The target was a TfoX/Sxy family transcriptional regulator of competence genes from Burkholderiales.

Target sequence: MSTDTARARALELADYLAPLGQITVSRFFGGAGLSINQLQFGFVIKGTLYLRVDDKSRPVFEALGCEPFRYATKAKTVTVASYYQVPAAMEDDPDALLDWVDRLRRGALS

Starting minibinder: SEEISPEQFDAIQNIYRIIEEFADDEILDYLDEALPYIEPADIEDVLEAVVAKSKSPEFRELIKELFKLAMEDYEAALKLVKEARKLAQ

Structure prediction before any mutation:
């Protein structure tokens, strides 16, 4: 998946999420990052959308079969447990995605 | 495998945003290949410093100066990108 494809997907998501606030699409390690009010809540890398999680939401994503973002270095595989693959159900239900991002936005403000 | 903490990854995101504010596409192309070089053990002390200074004008000017120097030695930067691509395969 190219950087152009990741950006195109991120822009589509940003258009859908625009009612929540200022959505920014930016470059991120060969893919595209998504931020709301300058808080990055997700990114698309190699064709997969990853969403920020916390200790309450991580088990929910895991129960749905989602895996954390991982990348390989020369020595080992690094796991980024603060970002998980978007659940298929959330991809198929844009209102669920919107509610999730809204929750993240409200949590960052409190 | 090894787990990077949320604070460590947040620092990486903040550094990326800072670089993006003043970098051109050539510097960002280099960063497209940078993930294989980001080890959790290497960033622990840097994480604390970066979080404390991420909005510092002095830190931003330092990063600008370092990337201006890297741009003047384009062939060295290109060689590093080529080596990074080899190592990632």
């Amino acid at each position: 998946m190219s950087t152009d494809t990741a950006r195109a997907r991120a822009l589509e998501l940003a258009d859908y999420l625009a009612p929540l606030g200022q959505i920014t699409v930016s470059r991120f390690f060969g893919g595209a990052g998504l931020s709301i009010n300058q808080l990055q809540f997700g990114f698309v890398i190699k064709g997969t959308l990853y969403l920020r999680v916390d200790d309450k939401s991580r088990p929910v994503f895991e129960a749905l079969g989602c895996e954390p973002f991982r990348y390989a270095t020369k020595a080992k595989t690094v796991t980024v447990a603060s970002y998980y693959q978007v659940p298929a159900a959330m991809e198929d239900d844009p209102d669920a995605l919107l509610d999730w991002v809204d929750r993240l936005r409200r949590g960052a403000l409190s | 495998s090894e787990e990077i903490s949320p604070e460590q990854f947040d620092a990486i995101q903040n550094i990326y945003r800072i670089i993006e504010e003043f970098a051109d596409d050539e510097i960002l192309d280099y960063l497209d290949e940078a993930l294989p070089y980001i080890e959790p053990a290497d960033i622990e002390d840097v994480l604390e410093a970066v979080v404390a200074k991420s909005k510092s004008p002095e830190f931003r000017e330092l990063i600008k100066e370092l990337f201006k120097l890297a741009m003047e030695d384009y062939e060295a930067a290109l060689k590093l990108v080529k080596e990074a691509r080899k190592l990632a395969q």

Every structure and binding outcome here was computed rather than measured.

## Mutant 1: R17M/P36K

We begin with binder R17, which grazed target Q40, and binder P36, which brushed target A72, T73 and K74. For this binder, R17M/P36K was predicted to help binding, and it became the incumbent. M17 found no lasting partner, but K36 formed a backbone hydrogen bond with target K74, and binder E39 gained a salt bridge to target K76. A firmer hold on that stretch may explain the gain.

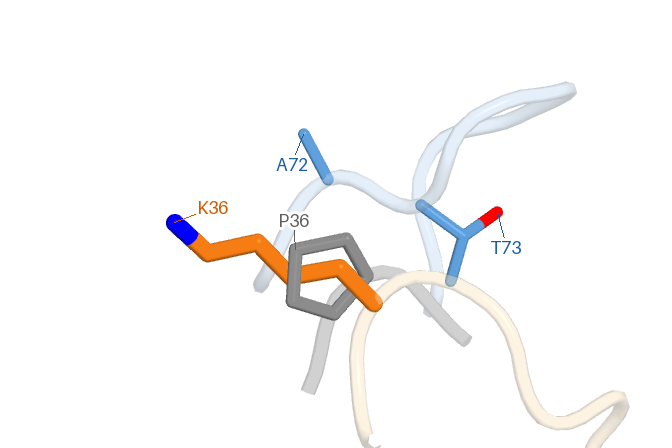
P36K beside target A72 and T73, with the old side chain gray, the new orange and target residues blue. Throughout, dashed lines are the polar contacts of just the one model drawn; the text goes by what most predictions agree on, which may be fewer bonds.

## Mutant 2: Q13I/K53F/A77F

Binder Q13 lay against target F28 and Q40 and hydrogen-bonded to S35 and Q40; binder K53 and A77 sat outside the interface. This variant was predicted to bind far more tightly than the incumbent, and replaced it. I13 traded the hydrogen bonds for packing against target F28, Q40 and Y83. A nonpolar side chain plausibly suited those aromatic neighbors, although the new phenylalanines could have contributed without touching the target.

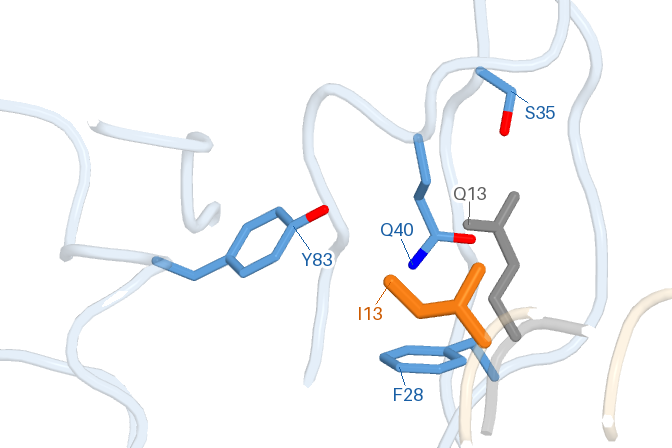
Q13I among target F28, S35, Q40 and Y83.

## Mutant 3: S1Q/K36P/R85K

Binder S1 rested on target T77, binder K36 bonded to target K74's backbone, and binder R85 had no partner. The changes appeared detrimental to predicted binding and were dropped. Q1 only skimmed target T77 and T79. Notice that the restored proline kept the backbone bond, so that bond cannot explain the difference.

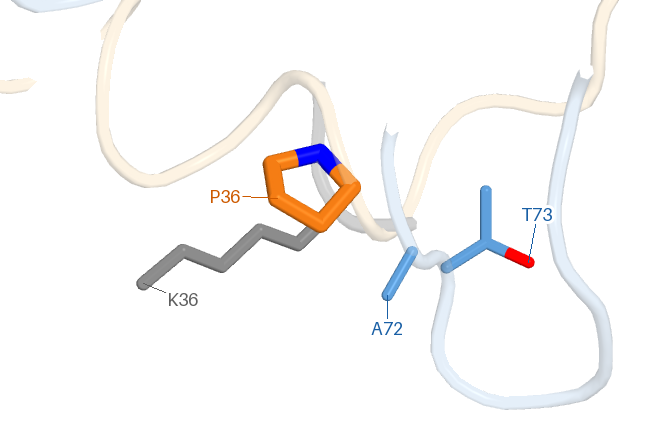
K36P near target A72 and T73.

## Mutant 4: Y16L/D32Y/P40Y

Binder Y16 leaned on target R27 and F28 and hydrogen-bonded to F29's backbone. Binder D32 paired with target R27 and G30's backbone, while binder P40 touched target V78. The combination was predicted to hinder binding greatly and was rejected. L16 touched only target F29, Y32 reached target T3 and hydrogen-bonded to R27, and Y40 left target V78. Binder positions 29 and 32 both lost salt bridges to R27, probably part of the cost.

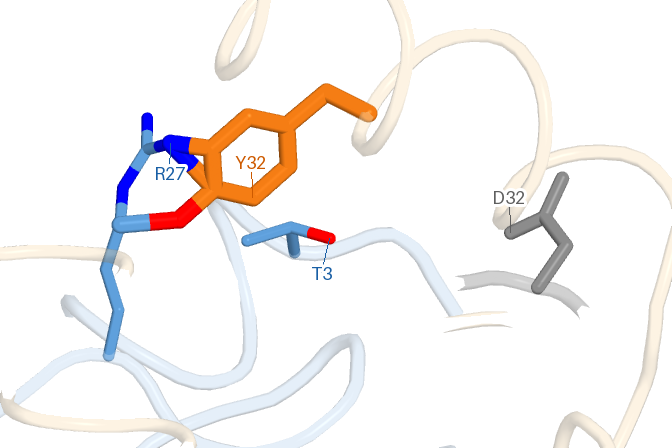
D32Y with target T3 and R27, the old binder overlaid on the new pose.

## Mutant 5: I27L/Y30M/L47A

Binder I27 and Y30 in helix 2, and L47 in helix 3, made no lasting target contact. The variant was expected to bind about as tightly as the incumbent, which stayed. The replacements did not engage the target either, presumably why little changed.

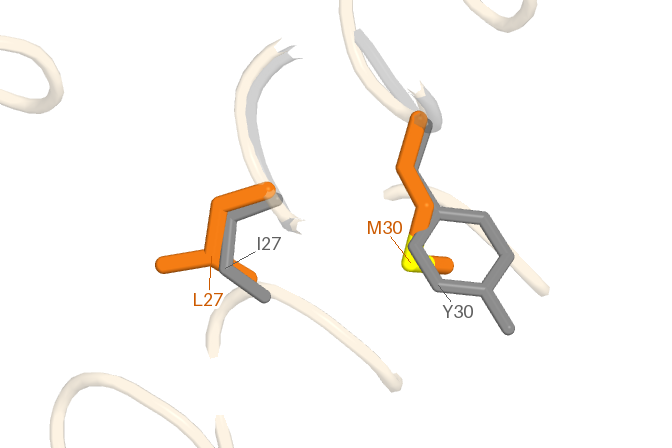
I27L and Y30M, with no target residue close enough to draw.

## Mutant 6: L47A/I63V

Like binder L47, I63 in helix 4 lay off the interface. Shortening both appeared inconsequential for predicted binding, and neither change was kept. A47 and V63 stayed clear of the target, and the modelled fold apparently tolerated the lost bulk.

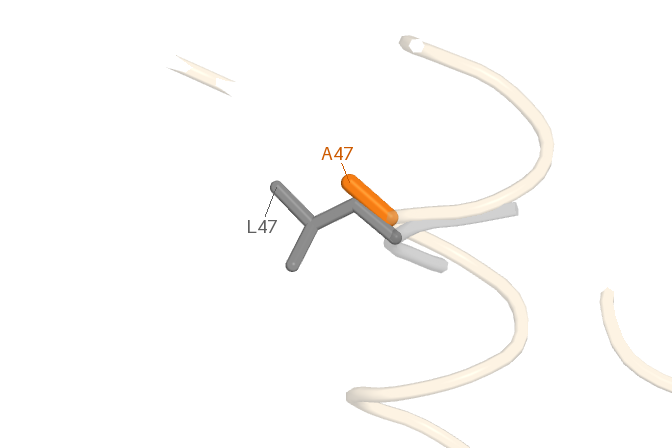
L47A, with no target residue in drawing range.

## Mutant 7: M17R/L28Y/L47N

Binder M17 grazed target S35, Q38 and Q40, binder L28 lay against target R27, and binder L47 had no partner. In the model these changes were binding-neutral, and the incumbent stood. R17 hydrogen-bonded to target Q38's backbone and Y28 still met R27, but binder D25 lost its salt bridge there. Gains and losses may have cancelled.

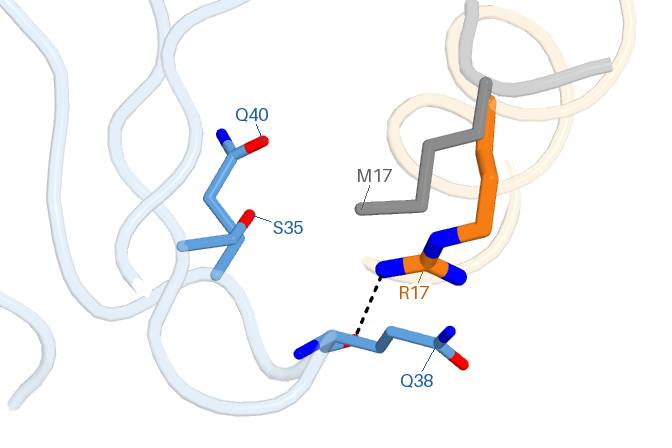
M17R beside target S35, Q38 and Q40.

## Mutant 8: D10A/I12W/Y37R

Binder D10 formed a salt bridge with target R52, while binder I12 and Y37 rested on target F29 and K74, respectively. The variant was predicted to bind less tightly than the incumbent and was discarded. W12 kept F29 and added a hydrogen bond to target Y71. But A10 lost the bridge and R37 put positive charge beside K74, suggesting an electrostatic penalty.

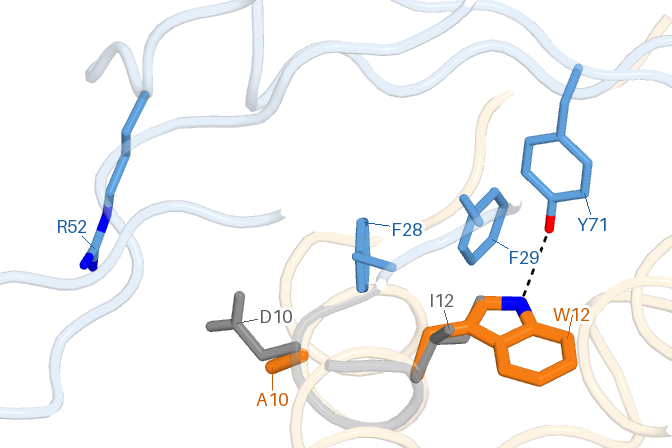
I12W and D10A with target F28, F29, R52 and Y71.

## Mutant 9: P40V/V51K

In helix 3, binder P40 touched target V78, while binder V51 lay outside the interface. The pair appeared inconsequential for computed binding and was not retained. V40 still met V78, so another small nonpolar residue seemed adequate; K51 found no partner.

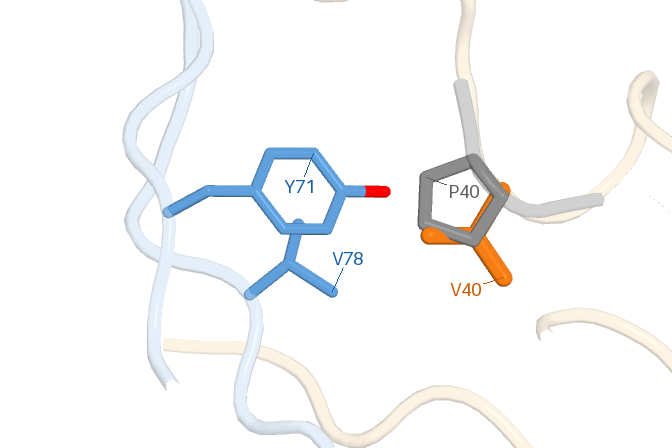
P40V near target Y71 and V78.

## Mutant 10: I4H/I13L

Binder I4 nestled against target V78 and V80, with a backbone bond to T79. Binder I13 touched target F28, Q40 and Y83. For this binder, I4H/I13L was predicted to hinder binding severely and was dropped. H4 kept its contacts and added a hydrogen bond to target Y71, while L13 lost Y83. Perhaps a polar ring suited the valines poorly, or leucine's different branching mattered.

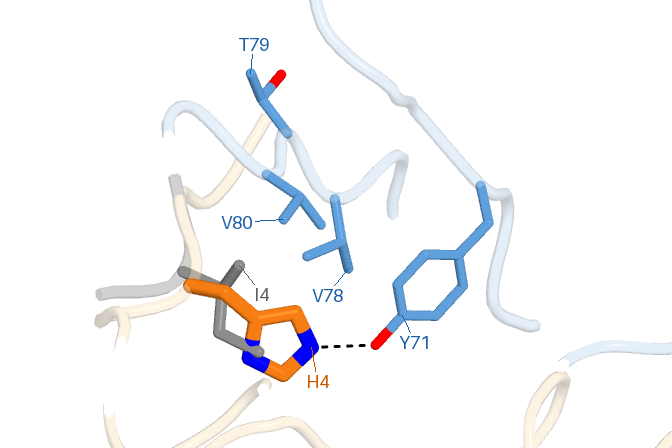
I4H against target Y71, V78, T79 and V80.

## Mutant 11: P6H/Y16Q

In helix 1, binder P6 sat on target S82, and binder Y16 engaged target R27, F28 and F29. This variant's predicted binding was weaker than the incumbent's, so it was set aside. H6 only brushed S82. Q16 still touched R27 and F28, but bonded to R27's backbone instead of F29's. Flexible glutamine may have been a poor substitute for a flat ring.

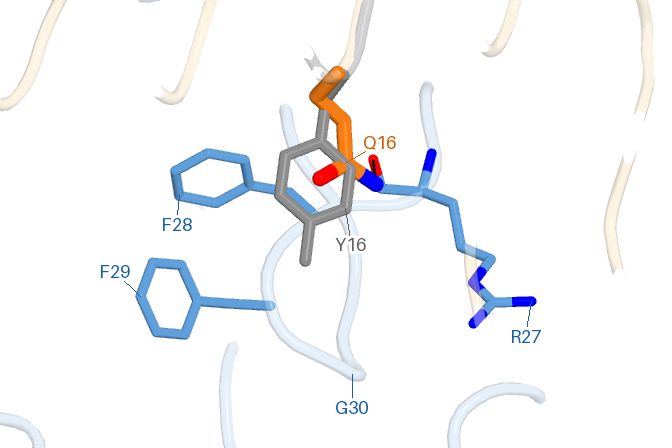
Y16Q beside target R27, F28, F29 and G30.

## Mutant 12: I12K/L28V/Y37P

Binder I12, L28 and Y37 rested on target F29, R27 and K74, respectively. The changes appeared highly detrimental to predicted binding and were rejected. K12 and V28 kept their partners, P37 made only glancing contact, and binder F9 and Y16 lost their links to F29. A charge against that aromatic residue, or a helix-disrupting proline, could have been responsible.

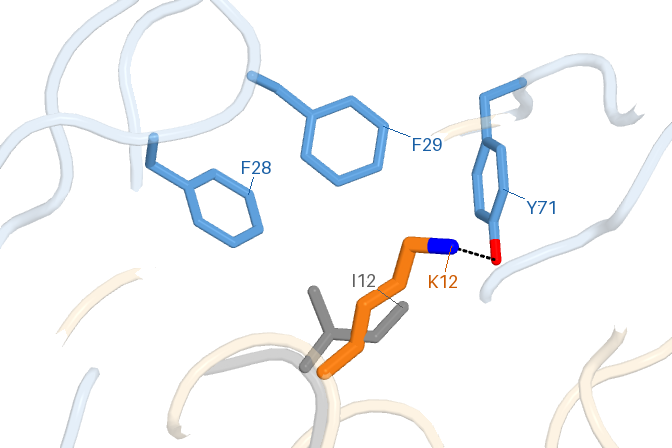
I12K near target F28, F29 and Y71.

## Mutant 13: E20Y/K36E/E39F

Binder E20 touched target S26 and bonded to R27's backbone; binder K36 and E39 held target K74 and K76, respectively. Together the changes were predicted to hinder binding greatly, and none was kept. The pose shifted: Y20 lay on R27, E36 grazed target M1, and F39 met target F29, I45 and F69. The new packing apparently could not repay the lost salt bridges to K76 and R27.

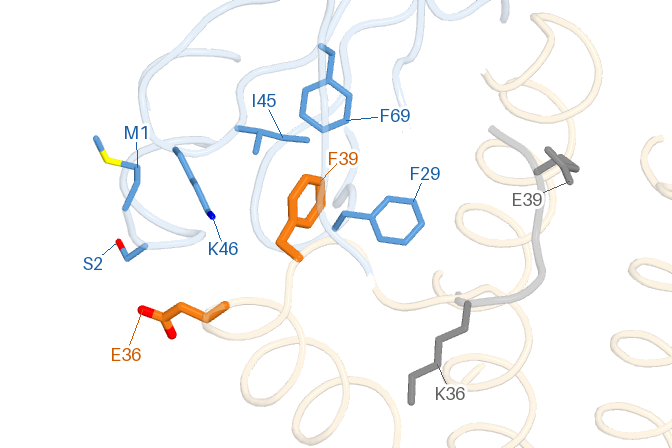
E39F and K36E with target M1, F29, I45 and F69, the old binder overlaid on the new pose.

## Mutant 14: S1F/E3S/F9I

Binder F9 sat among target F28, F29, F43, F69, V80 and Y83. Binder S1 touched target T77, and binder E3 skimmed target T79 and A81. The variant was expected to bind less tightly than the incumbent, which remained. F1 added target R70 and S3 stayed peripheral, but I9 reached only F28 and V80, probably underfilling the aromatic pocket.

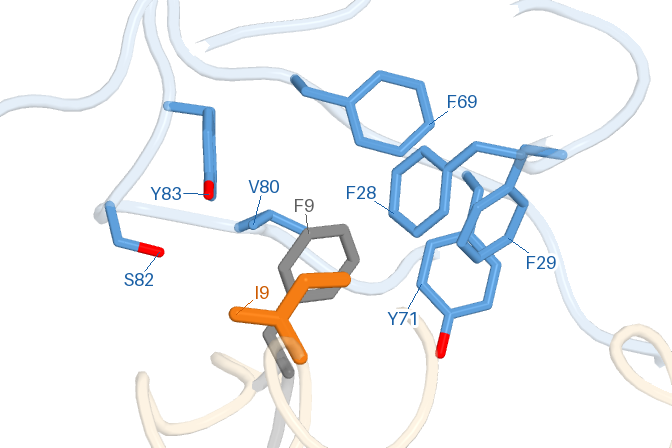
F9I among target F28, F29, F69, V80 and Y83.

## Mutant 15: Y16F/D32E

Recall that binder Y16 and D32 hydrogen-bonded to the target backbone at F29 and G30, and both contacted target R27. Y16F/D32E appeared inconsequential for modelled binding and was not adopted. F16 lost its hydrogen bond but lay against target F28 and F29, while E32 preserved the salt bridge and the G30 bond. The ring at 16 seemingly mattered more than its hydroxyl.

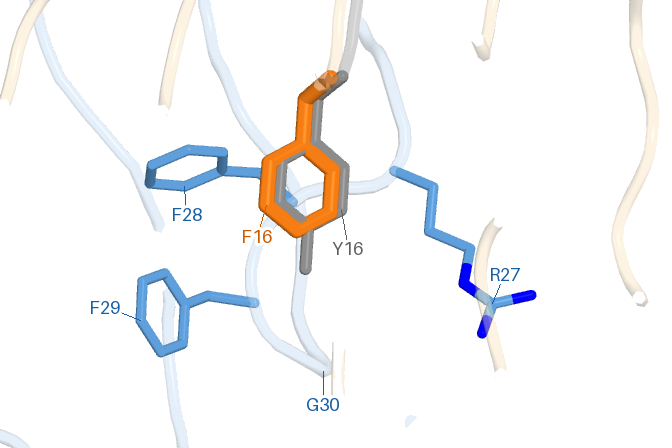
Y16F with target R27, F28, F29 and G30.

## Mutant 16: E3I/D32N

Binder E3 brushed target T79 and A81, and binder D32 held target R27 and G30. The pair was computed to be binding-neutral, leaving the incumbent in place. I3 remained marginal, and N32 merely grazed target F29 and G30. Binder D29 also lost its bridge to R27, but binder E20 gained one, perhaps compensating.

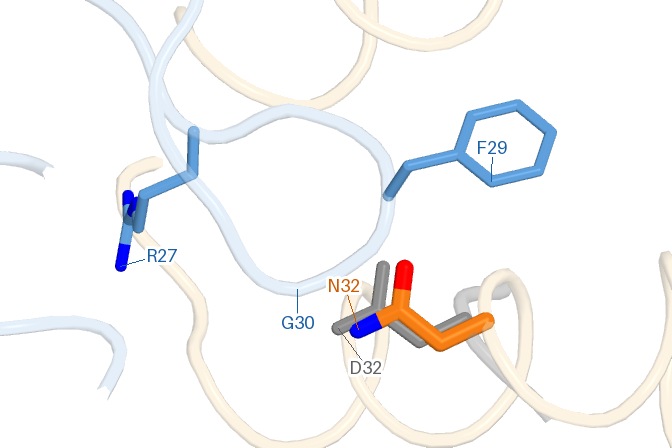
D32N beside target R27, F29 and G30.

## Mutant 17: E2S/I4W

Binder E2 formed a salt bridge with target K76 and backbone bonds with T77 and T79; binder I4 lay on target V78 and V80. This variant was predicted to bind far less tightly than the incumbent and was dropped. S2 lost the bridge and the T77 bond, a plausible cost. W4 kept its contacts and, like histidine, bonded to target Y71, yet its bulk may have fitted poorly.

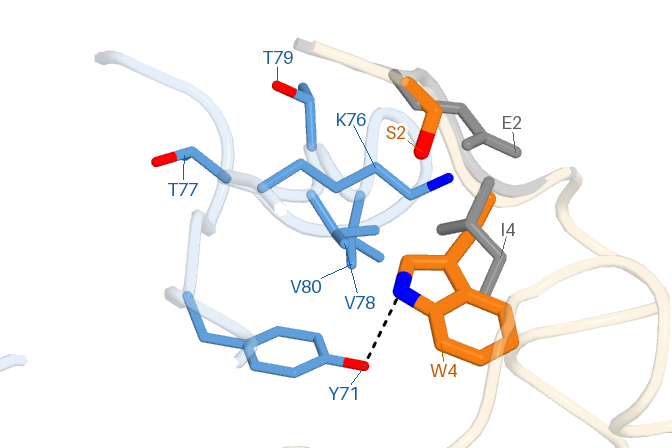
I4W and E2S along target Y71 and K76 through V80.

## Mutant 18: E3N/Y16W/D32G

Binder E3 skimmed target T79 and A81, while binder Y16 and D32 gripped the target stretch from R27 to G30. The changes appeared strongly detrimental to predicted binding and were discarded. N3 grazed T79, W16 covered R27 through F29 without the hydrogen bond, and G32 lost contact. Since phenylalanine and asparagine had been tolerated at 16 and 32, an oversized ring or a glycine-loosened helix seemed likelier causes than missing bonds.

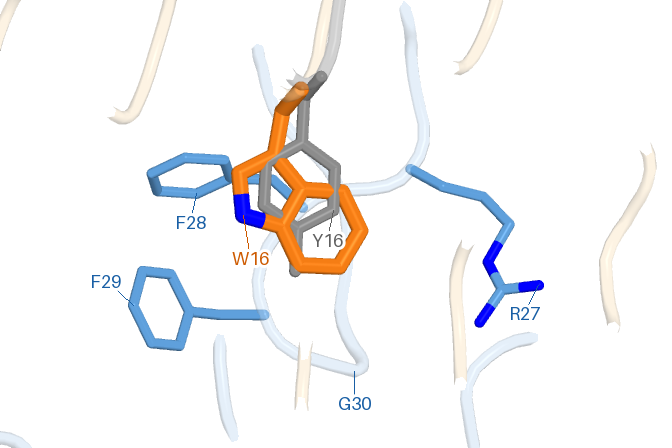
Y16W against target R27, F28, F29 and G30.

## What this target wants

The best design was mutant 2, carrying Q13I/R17M/P36K/K53F/A77F, with a confidently modelled interface and far better predicted binding than the start.

Final sequence: SEEISPEQFDAIINIYMIIEEFADDEILDYLDEALKYIEPADIEDVLEAVVAFSKSPEFRELIKELFKLAMEDYEAFLKLVKEARKLAQ

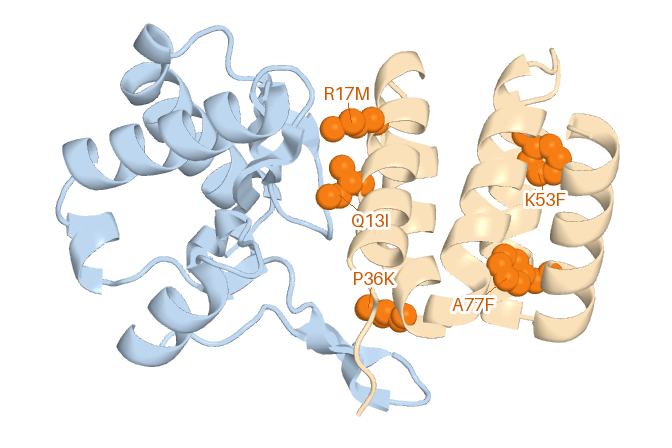
The final complex, with the target pale blue, the binder pale orange and side chains differing from the start as orange spheres.

So what should we take away? Changes always came in groups, so lessons about single positions remain inferences. The predictions favored a nonpolar center against target F28, F29 and Y83: phenylalanine at binder position 9, isoleucines at 12 and 13, and tyrosine or phenylalanine at 16. They also favored binder E2 and I4 pairing with the target strand at T77 and T79, with the isoleucine against V78 and V80.

Around that center, they favored acidic binder residues facing target R27, R52 and K76, although individual bridges to R27 were dispensable. They disfavored mutants with rings at binder position 4, a smaller residue at 9, leucine, glutamine or tryptophan at 16, or positive charge at 12 or 37. Extra contacts alone did not ensure better predicted binding.